Biochemist: The target is a PaaI family thioesterase from Acetobacteraceae.

Its sequence is: MNDIAPPERRFPDLKADHAIPPDLKAAGWKPVPARDYPAMIGPFLARRAGEGWEYAFQPEQRHLNIGGVVHGGMLMSFVDDVLGMTVWEAAGRKPVTTVQLNNHFIAPGKLGELITGRGEVLRATRSVVFIRGMLTQGDKVLTHADGVWKILGSA

The starting minibinder is: SVEAEKLADVAALVAEYGDEAVAEAKKNGGAANKIIEATIAGKPAKVKLTAVIYDFDEDDPDNPDALFVIYLDVEYENGDVDLYGFPFTPQ

Predicted complex (target, then binder):
């Protein structure tokens, strides 16, 4: 006997039409498909950048700490996804997981401008990827990060 | 609407290619990509269809607890890209 009826769709379409301001849509930003934690704190956005992707989120009141700046945990959550999605693409989209993430919080994030991020793979082995990245807002670097990811299906 | 038409067309691709993509993903460490030339809401597009297997058990590849997701990147001729993700139940 089934004890829980699952939802009709368990992986919502985050491009559900009304989440993104028209100017961001016109600039090519699209919601990253997500559920659970990234959907709750997002939407996270992606845009083509050459052969790769750049990522973003729009800071909102719900992202702020009591001091009125973007919560360090929100920046850390976003950079974890930025680096993770970059590794995922580089790994042929095989499932990946964070092993280590180091952050340096350089400047506070604020309401207003989009916070953007990119990752750069430093080295990939068969099962381990070394990566770095940065978050920016306008001309300001908010976070420098580096980490180690594991490719789950290769070991 | 245009968004509903896009969704129907991409869902049709999942139905057509999903089982094959999952079978290839099982052979390729939990993910496989396929490029499909398609028409989405009346527009030519290149569709990157990716099957991803979460909770894959290499000792039991037919593990009933595995979660399958089909991702689609729909790139139109003007360079615009739409992104989709669907849970999938392979046959």
């Amino acid at each position: 006997m089934n004890d829980i009826a699952p939802p009709e769709r368990r992986f919502p379409d985050l491009k559900a039409d009304h989440a993104i301001p028209p100017d961001l849509k016109a600039a090519g930003w699209k919601p990253v498909p997500a559920r659970d934690y990234p959907a709750m704190i997002g939407p996270f956005l992606a845009r083509r950048a050459g052969e790769g992707w750049e990522y973003a989120f729009q800071p909102e009141q719900r992202h702020l700490n009591i001091g009125g700046v973007v919560h360090g945990g929100m920046l850390m959550s976003f950079v974890d996804d930025v680096l993770g999605m970059t590794v995922w693409e580089a790994a042929g989209r095989k499932p990946v997981t964070t092993v280590q993430l180091n952050n340096h919080f350089i400047a506070p994030g604020k309401l207003g401008e989009l916070i953007t991020g990119r990752g750069e793979v430093l080295r990939a082995t068969r099962s381990v990827v070394f990566i770095r990245g940065m978050l920016t807002q306008g001309d300001k670097v908010l976070t420098h990060a580096d980490g180690v990811w594991k490719i789950l299906g290769s070991a | 609407s245009v968004e509903a038409e896009k969704l129907a067309d991409v869902a049709a691709l999942v139905a057509e290619y999903g089982d094959e993509a999952v079978a290839e993903a099982k052979k390729n460490g939990g993910a496989a990509n396929k490029i499909i030339e398609a028409t989405i809401a009346g527009k030519p597009a290149k569709v990157k269809l990716t099957a991803v297997i979460y909770d894959f058990d290499e000792d039991d590849p037919d593990n009933p607890d595995a979660l399958f997701v089909i991702y689609l990147d729909v790139e139109y001729e003007n360079g615009d890209v739409d992104l989709y993700g669907f849970p999938f139940t392979p046959q």

Structural biologist: All the structures and binding effects we discuss are computed predictions, not experimental measurements.

Biochemist: What does the first round's mutation, D73->N in the binder's third strand, do?

Structural biologist: It makes a far poorer predicted binder. D73 forms a salt bridge with the target's R93, and with asparagine no reliable binding pose emerges. The two side chains are similar in size, so the lost charge probably matters.

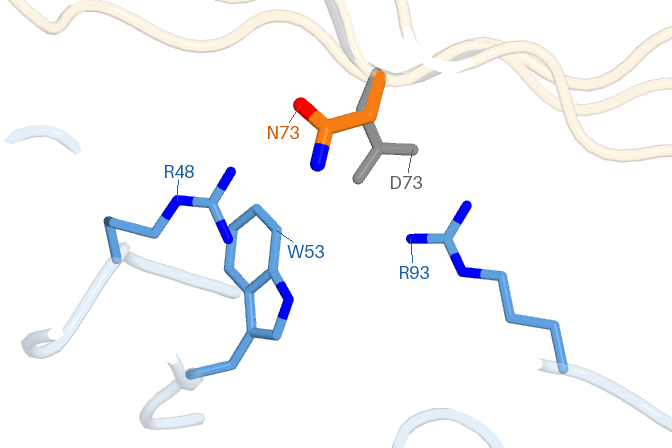
D73->N on the earlier pose, with the old side chain gray, the new one orange, and target residues R48, W53 and R93 blue. Here and below, any dashes link polar atoms that lie close in one sampled model; the text counts only contacts that most of the models share.

Biochemist: And T89->E, in a binder loop?

Structural biologist: That comes out about level with the parent sequence, so threonine stays. Neither residue keeps a lasting contact with the target.

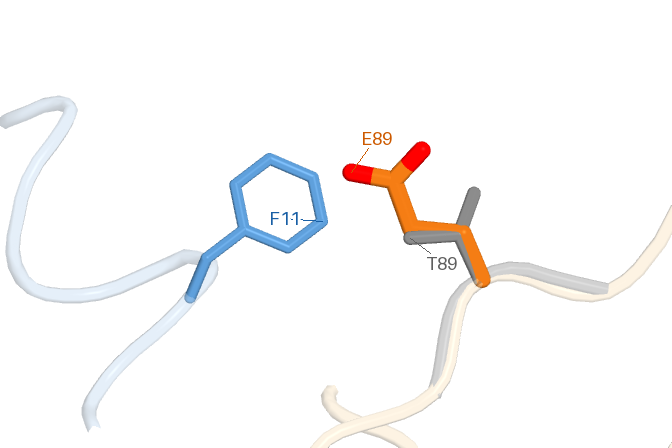
T89->E with target F11, the old binder overlaid on the new pose.

Biochemist: What about D73->P?

Structural biologist: It falls far behind in the prediction, with no dependable pose. Proline cannot pair with the target's R93, and it may also distort the strand.

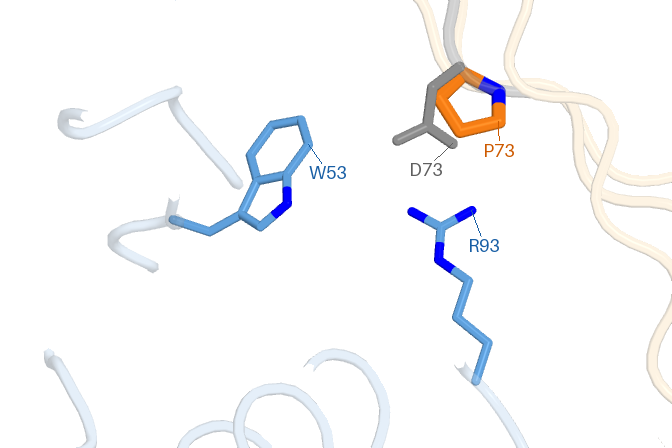
D73->P on the earlier pose, with target W53 and R93.

Biochemist: How does the loop mutation G29->L fare?

Structural biologist: The prediction hardly changes, and it isn't kept. Glycine grazes the target's K94, P95 and G153, while leucine rests against K94 to no evident benefit.

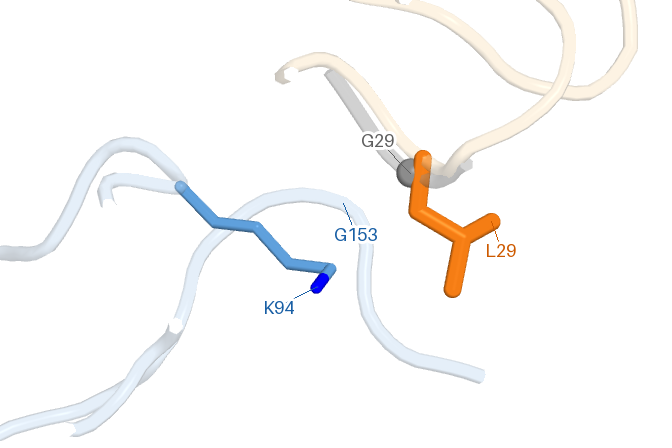
G29->L with target K94 and G153.

Biochemist: What happens with D73->K?

Structural biologist: This is a much poorer predicted binder, and it cannot be placed with confidence. A positive charge replaces the acidic partner of the target's R93, plausibly turning attraction into repulsion.

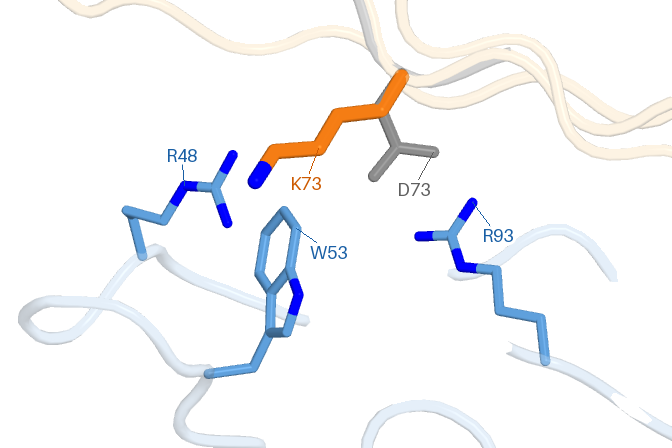
D73->K on the earlier pose, with target R48, W53 and R93.

Biochemist: And Y84->F, in the fourth strand?

Structural biologist: It comes out far behind, without a trustworthy predicted pose. Tyrosine only brushes the target's P33, so the contacts don't explain why removing its hydroxyl costs so much.

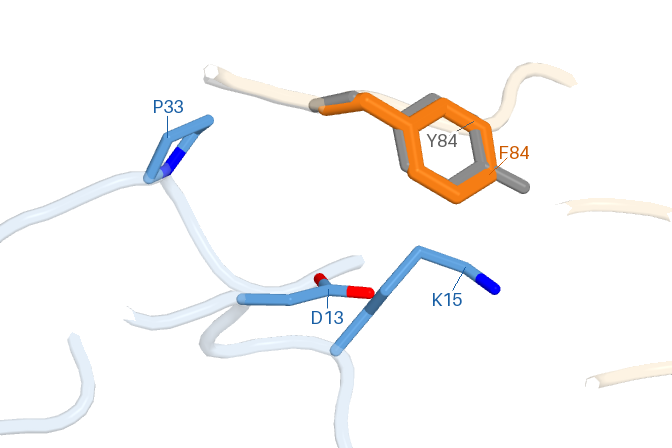
Y84->F on the earlier pose, with target D13, K15 and P33.

Biochemist: What does F86->D do on that strand?

Structural biologist: It gives a far poorer predicted binder. Neither residue touches the target consistently, but the pose shifts and two hydrogen bonds disappear: binder N33 to the target's G92 backbone, and binder T50 to target R93. Replacing a ring with a charge seems to disturb the interface indirectly.

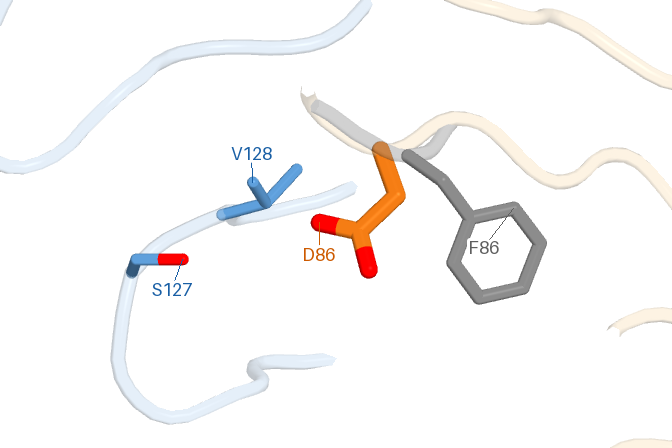
F86->D with target S127 and V128, the old binder overlaid on the new pose.

Biochemist: How about K48->D, in the second strand?

Structural biologist: The prediction puts it far behind, with no convincing pose. Lysine lies against the target's R93 despite their like charges, so an acid might look attractive. Perhaps the long side chain's packing matters, or aspartate adds too much negative charge near the target's E89.

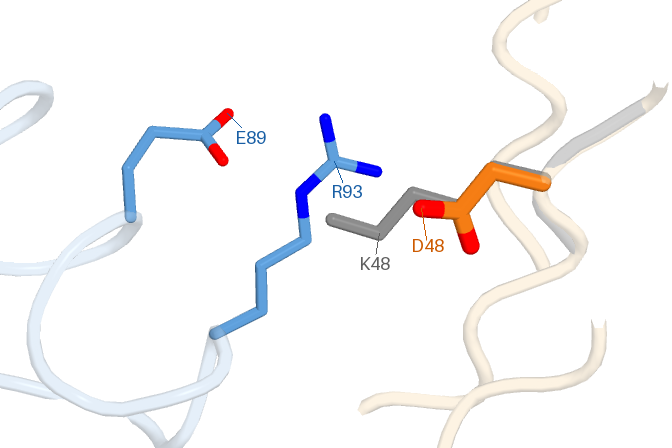
K48->D on the earlier pose, with target E89 and R93.

Biochemist: And P87->L, in the fourth strand?

Structural biologist: That is a better predicted binder and becomes the parent sequence. Proline sits against the target's F11, whereas leucine contacts P12, L14 and R35 and makes a backbone-to-backbone hydrogen bond with P12. The binder's V14, A15 and F86 now meet target F11. Leucine offers both a larger nonpolar side chain and the backbone NH that proline lacks, and either could help.

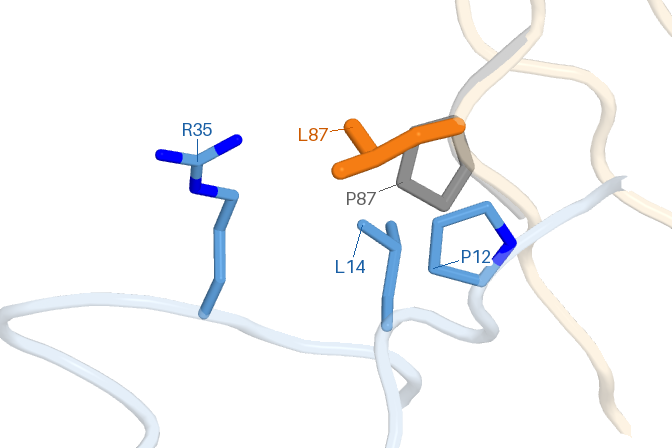
P87->L with target P12, L14 and R35, the old binder overlaid on the new pose.

Biochemist: What comes of V52->W, in the second strand?

Structural biologist: It roughly ties with the new parent sequence, so valine stays. Tryptophan keeps valine's contact with target P95, reaches W88 and hydrogen-bonds to the R93 backbone. However, binder Y54 loses target P95 and binder L87 loses target R35, which may cancel the gains.

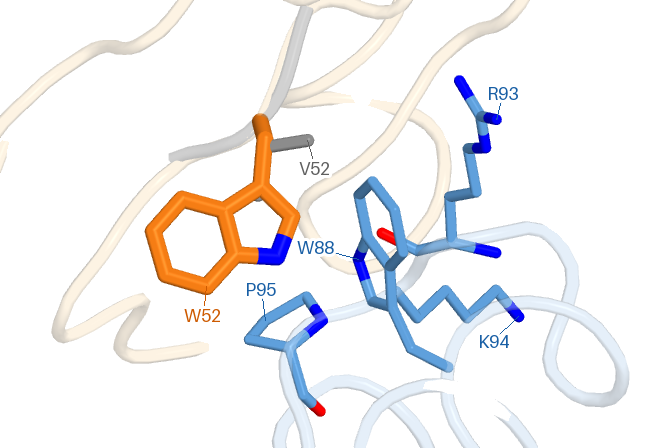
V52->W with target W88, R93, K94 and P95.

Biochemist: And the loop mutation D55->N?

Structural biologist: It comes out ahead in the prediction and joins L87 in the parent sequence. Neither residue holds a target contact, though binder L83 gains packing against target K30. Removing the charge may act indirectly, but the contacts leave the reason unclear.

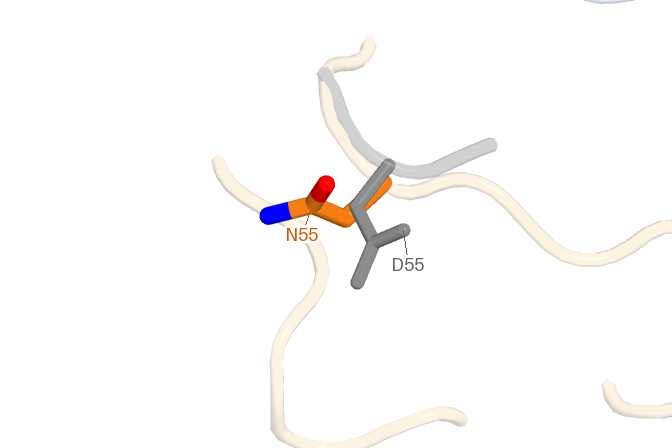
D55->N, with no target residue near enough to draw.

Biochemist: What does the round with T50->L, in the second strand, show?

Structural biologist: A much poorer predicted binder. Leucine still touches the target's R93 but cannot make threonine's hydrogen bond to it. Binder N33 also loses its bond to target G92, binder A15 leaves target F11, and binder K48's charge is no longer close to R93. A small polar side chain may help organize this patch.

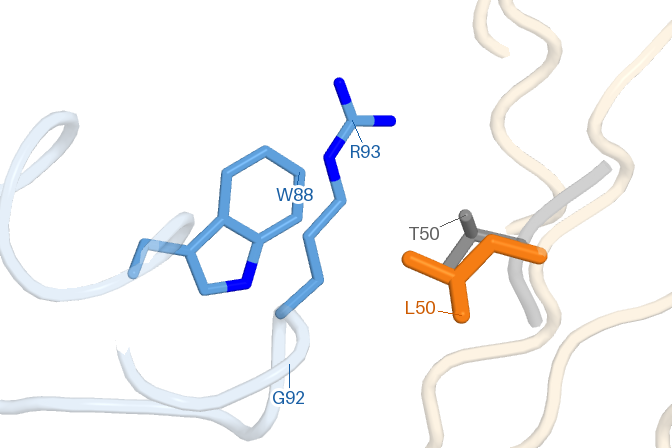
T50->L with target W88, G92 and R93.

Biochemist: How does A11->L, in the first helix, compare?

Structural biologist: It is about even in the prediction and isn't carried forward. Alanine skims the target's F11 and leucine packs against it, but more nonpolar contact here apparently adds little.

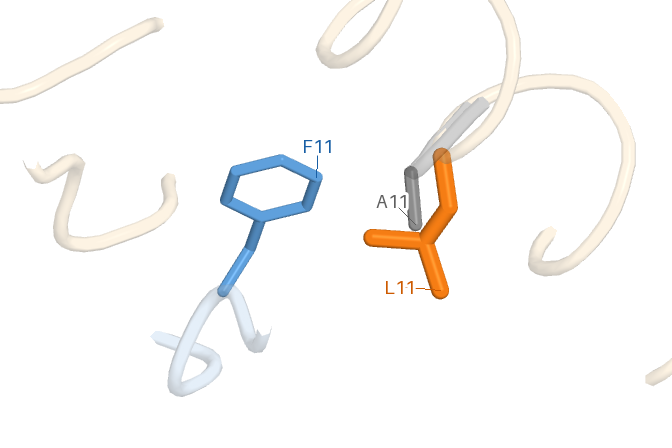
A11->L with target F11.

Biochemist: What about F88->L, in the loop after the fourth strand?

Structural biologist: That one comes out behind in the prediction. Phenylalanine lies against the target's R9 and F11, while leucine keeps only F11. Binder T89 loses its backbone hydrogen bond to R9, and binder A15 its contact with F11. The broad, flat ring probably spans those two target residues better.

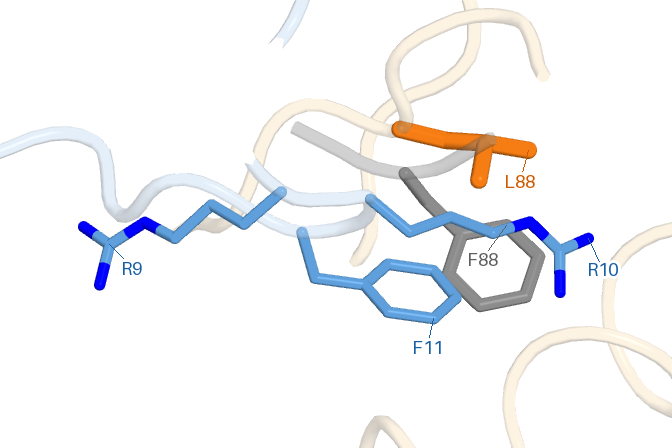
F88->L with target R9, R10 and F11.

Biochemist: And D73->A?

Structural biologist: It is a far poorer predicted binder, with no credible pose. All four replacements here remove the acid that pairs with target R93, suggesting that this salt bridge outweighs any repulsion from the target's nearby E89.

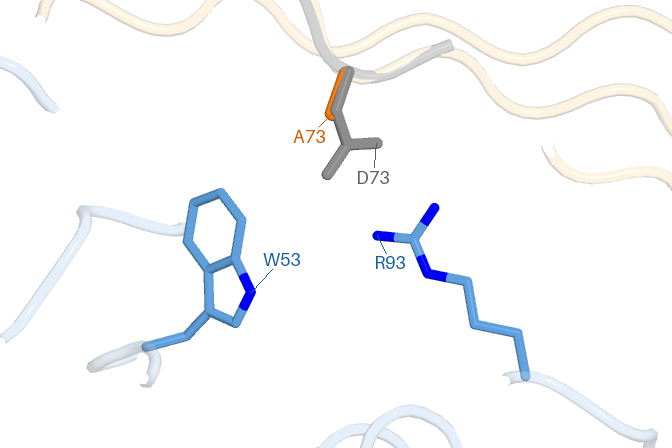
D73->A on the earlier pose, with target W53 and R93.

Biochemist: What does L7->I do in the first helix?

Structural biologist: It leaves the prediction essentially unchanged, so leucine stays. Leucine only grazes the target's D13, and isoleucine makes no persistent contact, so there seems little to lose.

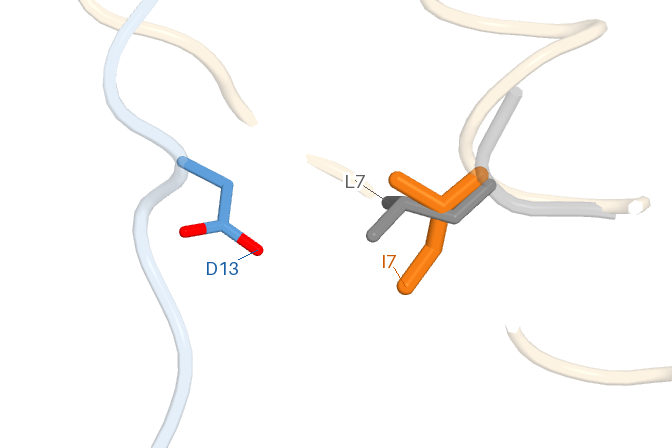
L7->I with target D13.

Biochemist: Which design is best overall?

Structural biologist: The one carrying P87->L and D55->N. It is a far better predicted binder than the start, with a confidently modelled interface.

Its sequence is: SVEAEKLADVAALVAEYGDEAVAEAKKNGGAANKIIEATIAGKPAKVKLTAVIYNFDEDDPDNPDALFVIYLDVEYENGDVDLYGFLFTPQ

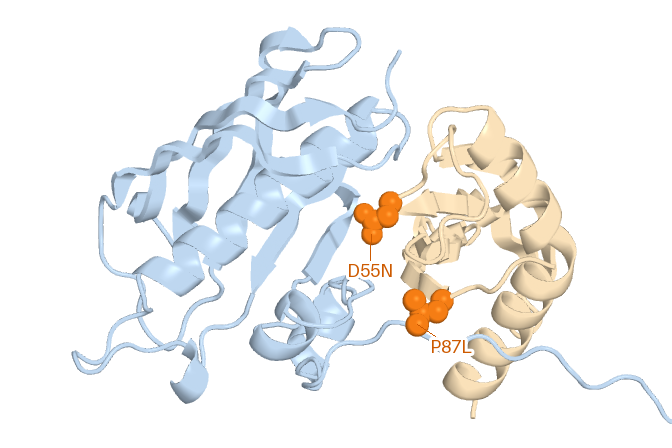
The final complex, with the target pale blue, the binder pale orange, and the side chains from P87->L and D55->N as orange spheres.

Biochemist: So what does this target want from a binder?

Structural biologist: Around the target's R93, the predictions favor an acid at binder position 73, a hydrogen-bonding threonine at 50 and lysine at 48. Along the target's loop from R9 to L14, they favor leucine at binder position 87, with its backbone hydrogen bond, and an aromatic ring at 88. They also prefer asparagine to aspartate at 55, for unclear reasons.

Nonpolar packing fills out the modelled interface: binder V52 and Y54 on target P95, binder Y71 on target W88, and binder V81 and L83 on target W53. Of these, only 52 is varied.

The predictions argue against removing the acid at binder position 73 or the hydroxyls at 50 and 84, and against aspartate at 48 or 86. Extra bulk at 11, 29 or 52 adds local contact without a predicted gain.